Target, the hydrogenase maturation nickel metallochaperone HypA from the Parcubacteria group: MHDIHVANKVYKLVLEYAQKTGLKIVKKVEIDLGSITEHGANISAENLEFNLKMLGRDFFPDDVQINISKVTGSDWKLVSISGD

Starting nanobody (VHH): QVQLVESGGGSVQAGGSLRLSCAASGSGYIIIAMGWFRQAPGKEREGVAALRTFTGATYYADSVKGRFTVSLDNAKNTVYLQMNSLKPEDTALYYCAAQVLLRNGNDYRPGSEYWGQGTQVTVSA

Structure prediction before any mutation:
């Protein structure tokens, strides 16, 4: 079962930053993902990317780049957003 | 870098009111949150009140809830702390802090927290 809780937090932050910056289109999102365990399962980069694309299906362009780097530690960080 | 300038501190008697202001200046930044922290002599710094600039969501320490109000003037990039029904326990150095996004062209990255110099609030019995 996918853990969508982290994906919701990340997506809300991307929306907030896009609104505050005035970007018209978010073309790239960079995320550092540590080892996060919820209900006994680690969140994989692949599941996070899938959930973000589903949450933002009416927001992201079809060719959005969601780059997730696995890092040490137990938290996540939104590294950057960019676009036009 | 963003500079934060606090004002409005001073001395009052218990039961009185003060309004603190924190003005942010500079360019190349988007402010995403602002807040107030305080530190009394011999104590650790503690959060007092904060807000997120996009949603307007506010947060208060339990010890000030109902007495303090944080607000924002977006046009001036200024956050305020209205402090009513002041108590001697509120005596402290009050700091403004801001969380920002740094702009580089069309690329935006979270920055570190920025802090003001602090403004003294003293409440006499």
């Amino acid at each position: 079962m996918h853990d969508i809780h982290v994906a919701n937090k990340v997506y809300k932050l991307v929306l907030e930053y896009a609104q505050k910056t005035g970007l018209k289109i978010v073309k790239k999102v960079e995320i550092d993902l540590g080892s996060i365990t919820e209900h006994g399962a680690n969140i994989s980069a692949e599941n996070l990317e899938f959930n973000l694309k589903m949450l933002g299906r009416d927001f992201f362009p079809d060719d959005v780049q969601i780059n997730i780097s696995k890092v040490t530690g137990s938290d996540w960080k939104l590294v950057s957003i960019s676009g036009d | 870098q963003v500079q934060l300038v606090e004002s409005g501190g001073g001395s009052v008697q218990a039961g009185g009111s003060l309004r603190l202001s924190c003005a942010a200046s500079g360019s190349g930044y988007i402010i995403i949150a602002m807040g107030w922290f305080r530190q009394a002599p011999g104590k650790e710094r503690e959060g007092v009140a904060a807000l997120r600039t996009f949603t307007g969501a506010t947060y208060y320490a339990d010890s000030v809830k109902g007495r303090f109000t944080v607000s924002l003037d977006n046009a001036k990039n200024t956050v305020y702390l209205q402090m009513n029904s002041l108590k001697p326990e509120d005596t402290a150095l009050y700091y403004c802090a801001a969380q920002v996004l740094l702009r580089n062209g069309n690329d935006y990255r979270p920055g570190s927290e920025y802090w003001g110099q602090g403004t003294q609030v003293t409440v006499s019995a």

The site spanned a target helix bearing E16, Y17, Q19, K20 and T21, the nearby L23 and E30, and the C-terminal strand and tail around S80 to G83. The binder's CDR1 and CDR2 faced the helix, while CDR3 reached both helix and strand. Numbering is sequential along each chain and follows no antibody scheme. All structures and effects on binding were computational predictions, and none was measured.

## Candidate 1: G28N and D107H

The G28N and D107H mutant showed enhanced predicted binding and became the current lead. In CDR3, D107 had rested against target S82, whereas H107 hydrogen-bonded to it. CDR1 position 28 had no steady contact before or after. The new bond was the likelier cause, though neither mutation was tried alone.

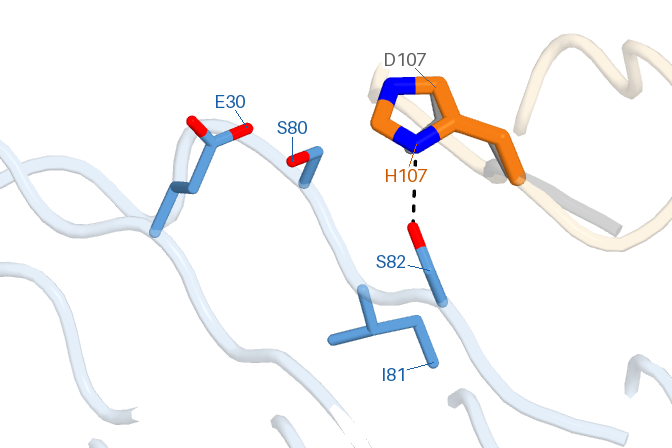
D107H beside target E30, S80, I81 and S82, with the old side chain gray, the new one orange and target residues blue. Throughout, dashed lines are the polar contacts of just the one model drawn; a bond that most other predictions lack is treated as absent in the text.

## Candidate 2: I32W and H107V

With I32W and H107V applied, predicted binding fell sharply. I32 in CDR1 had packed against target Y17, and H107 had bonded to target S82. The variant could not be placed reliably. Tryptophan may have been too bulky beside Y17, and valine's side chain cannot hydrogen-bond.

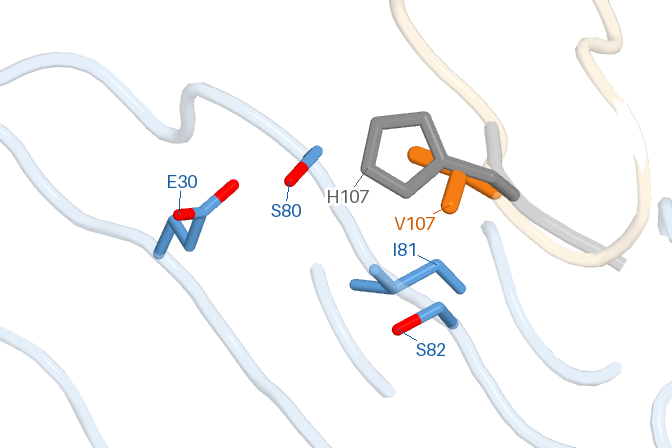
H107V with target E30, S80, I81 and S82.

## Candidate 3: R52L and L101N

In silico, R52L with L101N greatly lowered affinity and left the binding mode uncertain. Leucine could not replace the salt bridge from R52 in CDR2 to target E16, and asparagine put a polar amide where L101 in CDR3 had lain against target Y17. Either loss could have been responsible.

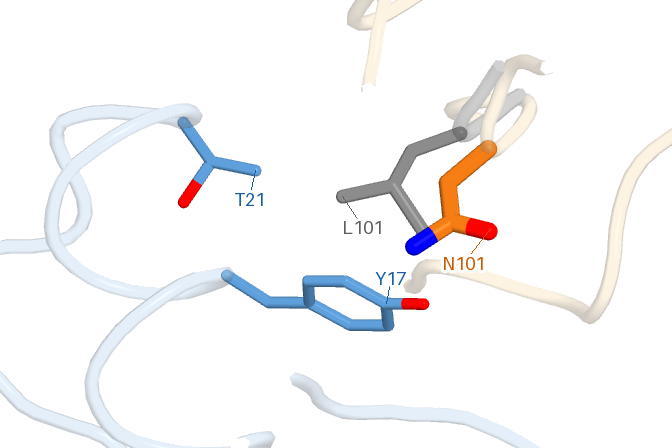
L101N laid onto the earlier design's pose, with target Y17 and T21.

## Candidate 4: I30L and Y108K

The I30L and Y108K variant was dropped, as it was predicted to bind far worse. I30 in CDR1 had touched target K20 and T21. Y108 in CDR3 had covered target T21 and L23 while its backbone hydrogen-bonded to that of I81. No dependable complex emerged, perhaps because a flexible, charged lysine was a poor substitute for the ring.

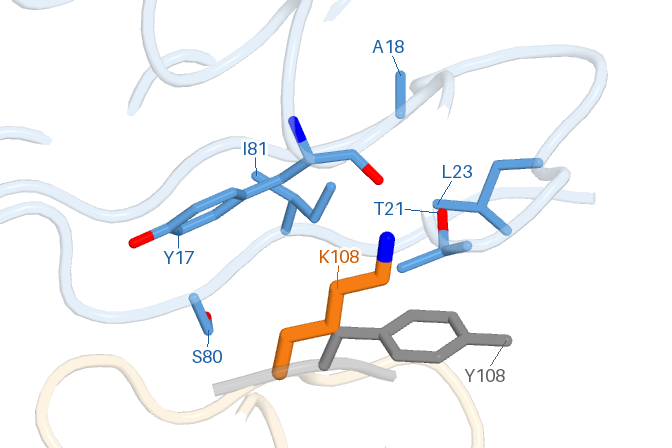
Y108K laid onto the earlier design's pose, with target Y17, A18, T21, L23, S80 and I81.

## Candidate 5: I32K and T53S

The I32K and T53S mutant had greatly diminished computed binding and no clear placement. Serine retained a hydroxyl like the one on T53 in CDR2, which had hydrogen-bonded to target K20. Lysine seemed the harsher change, bringing charge to the nonpolar contact with target Y17, but the effects were not separated.

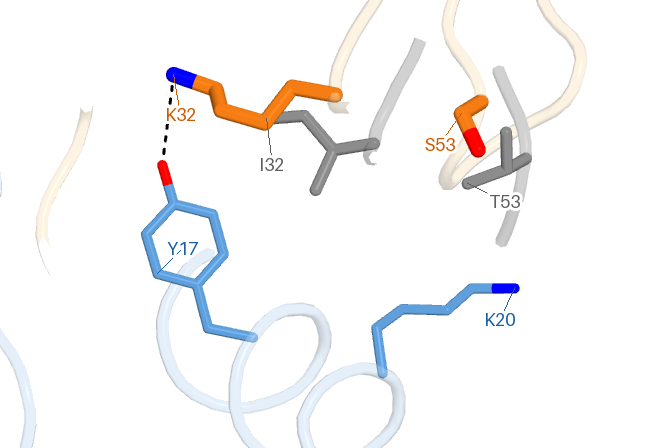
I32K and T53S with target Y17 and K20.

## Candidate 6: I31T and R52F

With I31T and R52F in place, modelled binding was much reduced and the complex was ill defined. I31 in CDR1 had only grazed target K20, so suspicion fell mainly on R52F, whose uncharged ring could not form the salt bridge to target E16.

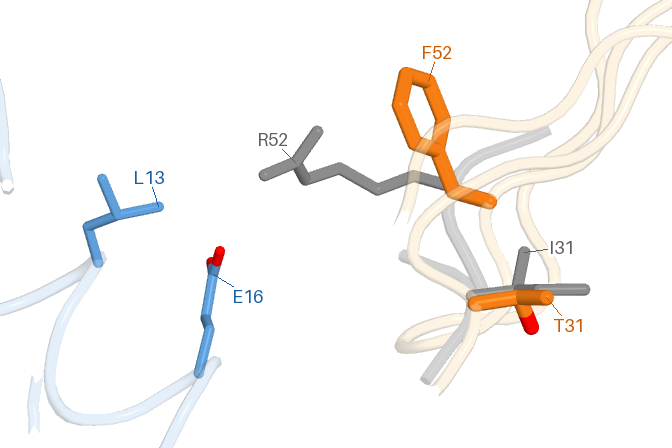
R52F and I31T with target L13 and E16.

## Candidate 7: F54L

In silico, F54L left affinity about the same, and the current lead kept F54. Both side chains at this CDR2 position lay against target E16, Q19 and K20. That suggested the carbon portions of these polar residues could accept a hydrophobic partner without a ring.

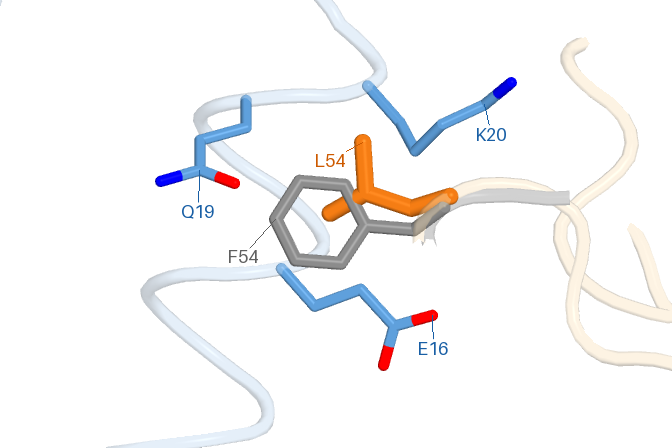
F54L with target E16, Q19 and K20.

## Candidate 8: R52K and N106D

The R52K and N106D variant was discarded for far weaker predicted binding, with no trustworthy arrangement on the target. Lysine kept the charge but may have lacked arginine's reach toward target E16. N106 in CDR3 had touched target L23 and G83 and hydrogen-bonded to the G83 backbone. Aspartate removed a side-chain donor and may have been repelled by target D84.

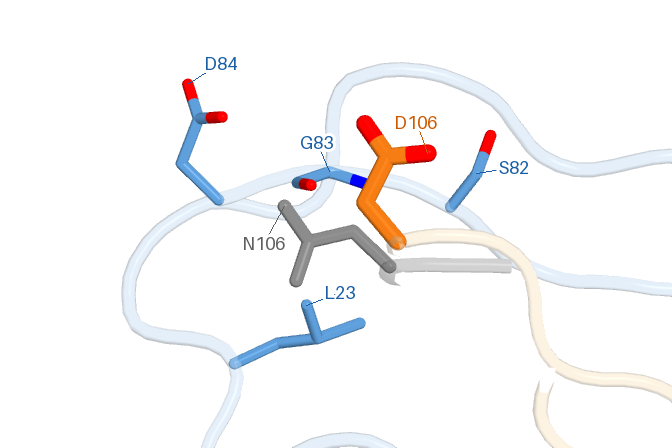
N106D with target L23, S82, G83 and D84.

## Candidate 9: I30L and Y108H

The I30L and Y108H mutant lost much of its predicted binding and found no convincing position. Histidine, smaller and more polar than tyrosine, may have covered target T21 and L23 poorly. However, candidate 4 also carried I30L, so disturbed packing against target K20 and T21 could have contributed both times.

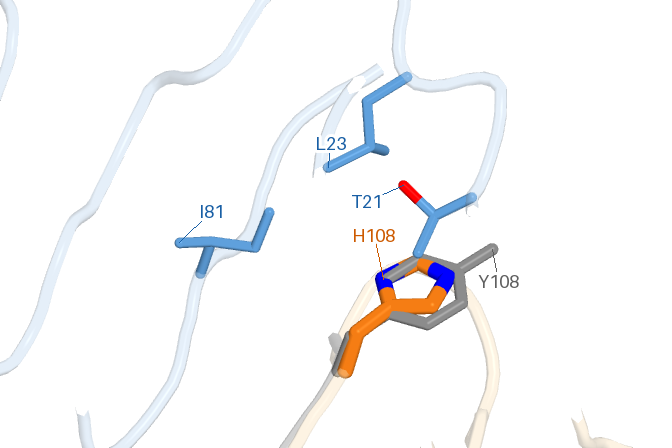
Y108H with target T21, L23 and I81.

## Candidate 10: I31V

With I31V applied, computed binding was essentially maintained, and the mutation was not adopted. Valine, like isoleucine, merely brushed target K20, so trimming one carbon probably cost little.

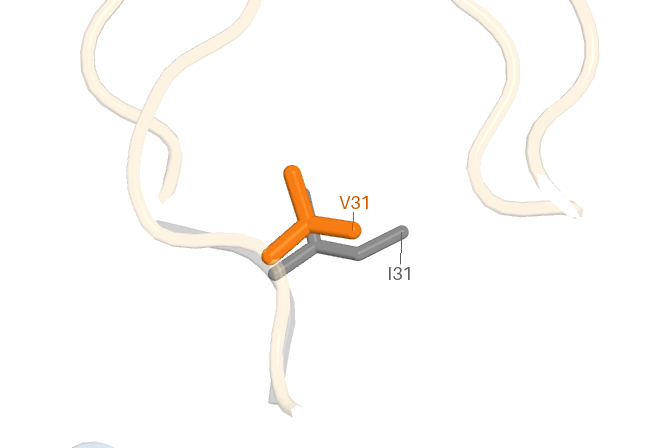
I31V, with no target residue near enough to draw.

## Candidate 11: I32V and Y108R

In silico, I32V with Y108R lowered affinity steeply and left the new contacts unknown. Valine shortened the side chain that had met target Y17, while arginine put a charge where the ring had met target T21 and L23. Nonpolar packing may have suffered in both places.

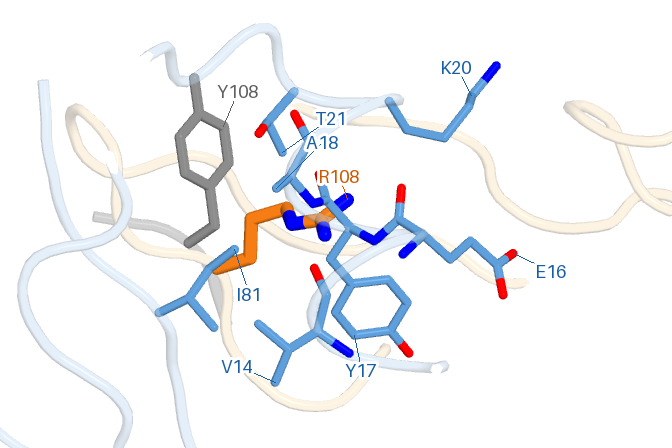
Y108R laid onto the earlier design's pose, with target V14, E16, Y17, A18, K20, T21 and I81.

## Candidate 12: L101I and R109N

The L101I and R109N variant was set aside, with far worse predicted binding and an uncertain orientation. Isoleucine branches closer to the backbone than leucine and may have fitted target Y17 poorly. R109 in CDR3 no longer had its starting salt bridge to target E30, but still leaned on S80, which the shorter asparagine might have missed.

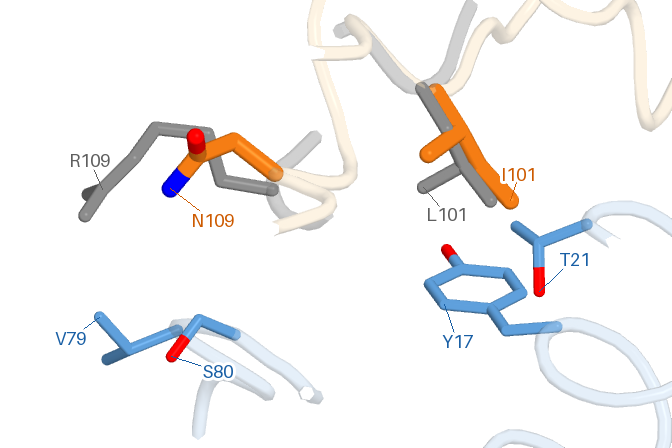
L101I and R109N with target Y17, T21, V79 and S80.

## Candidate 13: F54Y

The F54Y mutant roughly preserved modelled binding and was not carried forward. Tyrosine met target E16, Q19 and K20 as phenylalanine had, and its hydroxyl added no new bond. Elsewhere, binder I30 lost contact with target T21 at no evident net cost.

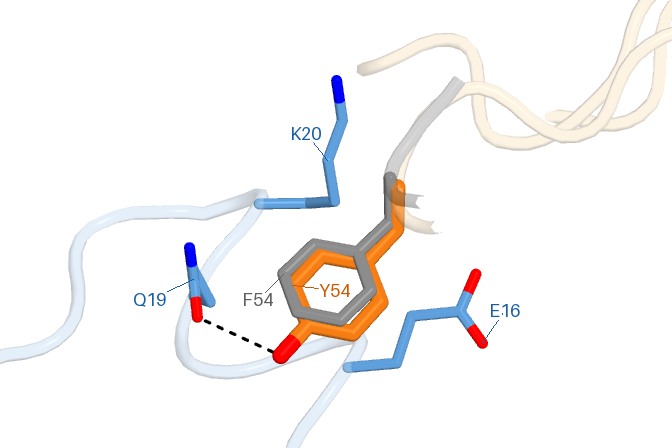
F54Y with target E16, Q19 and K20.

## Candidate 14: I30Y and Y108R

With I30Y and Y108R applied, expected binding was severely reduced, and no reliable structure resulted. Tyrosine may have crowded target K20 and T21, where I30 had sat. Arginine again replaced the ring over target T21 and L23, consistent with that patch disfavoring charge.

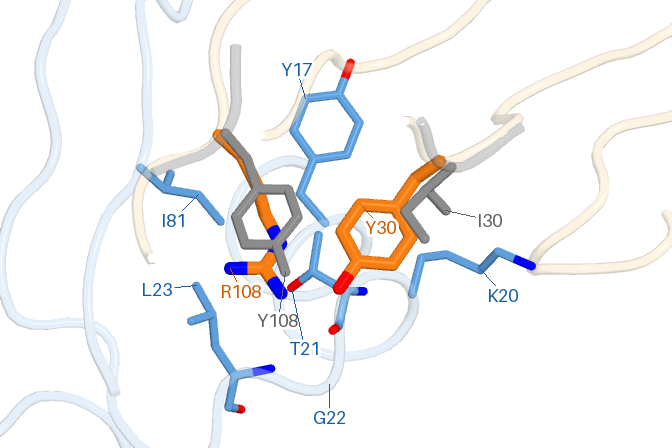
Y108R and I30Y laid onto the earlier design's pose, with target Y17, K20, T21, G22, L23 and I81.

## Candidate 15: T55N

In silico, T55N raised affinity by a large margin and joined G28N and D107H in the current lead. Neither residue at this CDR2 position made steady contact with the target, so direct contacts did not explain the gain. Binder I32 newly packed against target K20, which may have reflected a shift in how the loops sat.

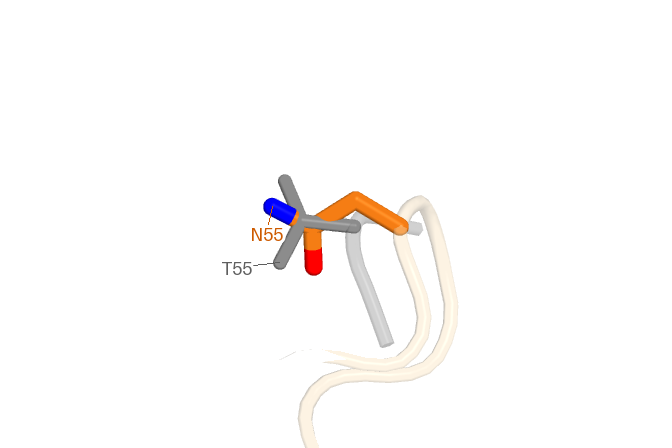
T55N, with no target residue near enough to draw.

## Candidate 16: I30V and Y108F

The I30V and Y108F variant was predicted to bind better and was kept as the current lead. V30 still touched target K20, and F108 retained both the packing on target T21 and L23 and the backbone bond to I81. The tyrosine hydroxyl thus appeared dispensable, but the unchanged contacts did not reveal which mutation helped.

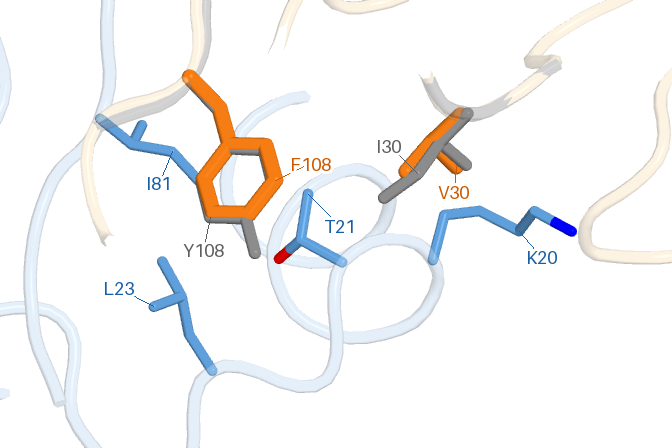
Y108F and I30V with target K20, T21, L23 and I81.

## Candidate 17: T53A and F54L

The T53A and F54L mutant had diminished predicted binding and was not kept. A53 lost the hydrogen bond to target K20 and scarcely reached it. L54 still lay against target E16, Q19 and K20, but lacked the backbone hydrogen bond to Q19 that F54 made in the current lead. Since F54L alone had been neutral, T53A was the likelier cause, although that test used an earlier lead without the Q19 bond.

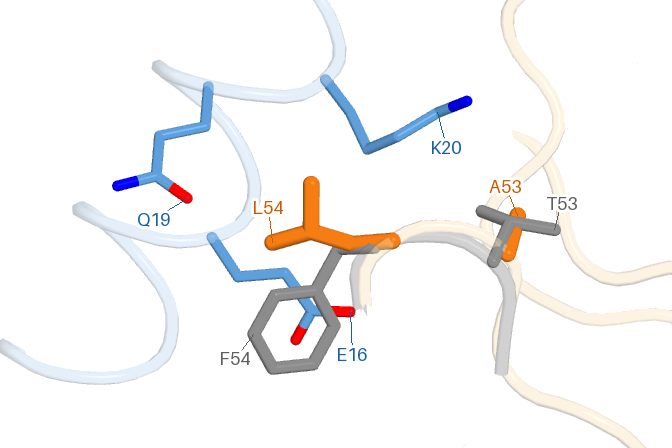
F54L and T53A with target E16, Q19 and K20.

## The resulting design

Candidate 16 was the best overall. It carried G28N, I30V, T55N, D107H and Y108F, had a confidently modelled interface, and was predicted to bind far better than the start.

Final sequence: QVQLVESGGGSVQAGGSLRLSCAASGSNYVIIAMGWFRQAPGKEREGVAALRTFNGATYYADSVKGRFTVSLDNAKNTVYLQMNSLKPEDTALYYCAAQVLLRNGNHFRPGSEYWGQGTQVTVSA

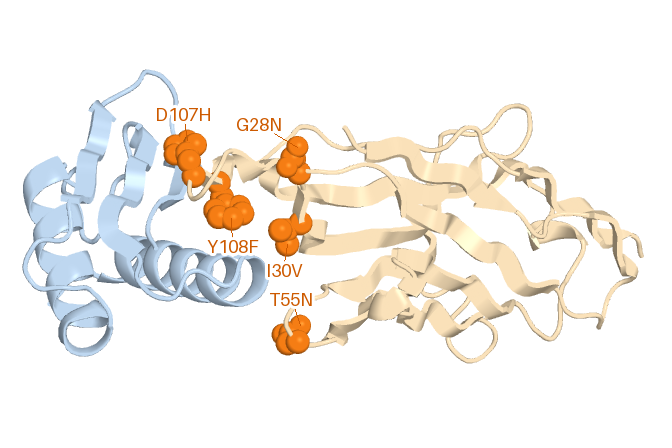
The whole final complex, with the target pale blue, the binder pale orange and side chains that differ from the start as orange spheres.

## What the predictions favored

Along the target helix, the predictions favored binder R52 opposite E16, the hydroxyl of T53 toward K20, and aliphatic I32 and L101 against Y17. Binder position 30 did well with valine or isoleucine beside target K20. Position 54 accepted phenylalanine, tyrosine or leucine in single changes, and N55 was strongly favored despite having no steady contact.

Along the target's strand and tail, they favored backbone hydrogen bonds from binder positions 106 and 108 to G83 and I81. The best design combined these with asparagine at 106, histidine at 107 bonding to target S82, a nonpolar ring at 108 over target T21 and L23, and arginine at 109 against target S80.

The predictions argued against replacing R52, putting charge or bulk at 32, placing charged or strongly polar residues at 108, adding an acid at 106, removing the hydroxyl at 53, or altering L101 and R109. All of these cautions came from paired mutations, so the blame at any one position remained an inference.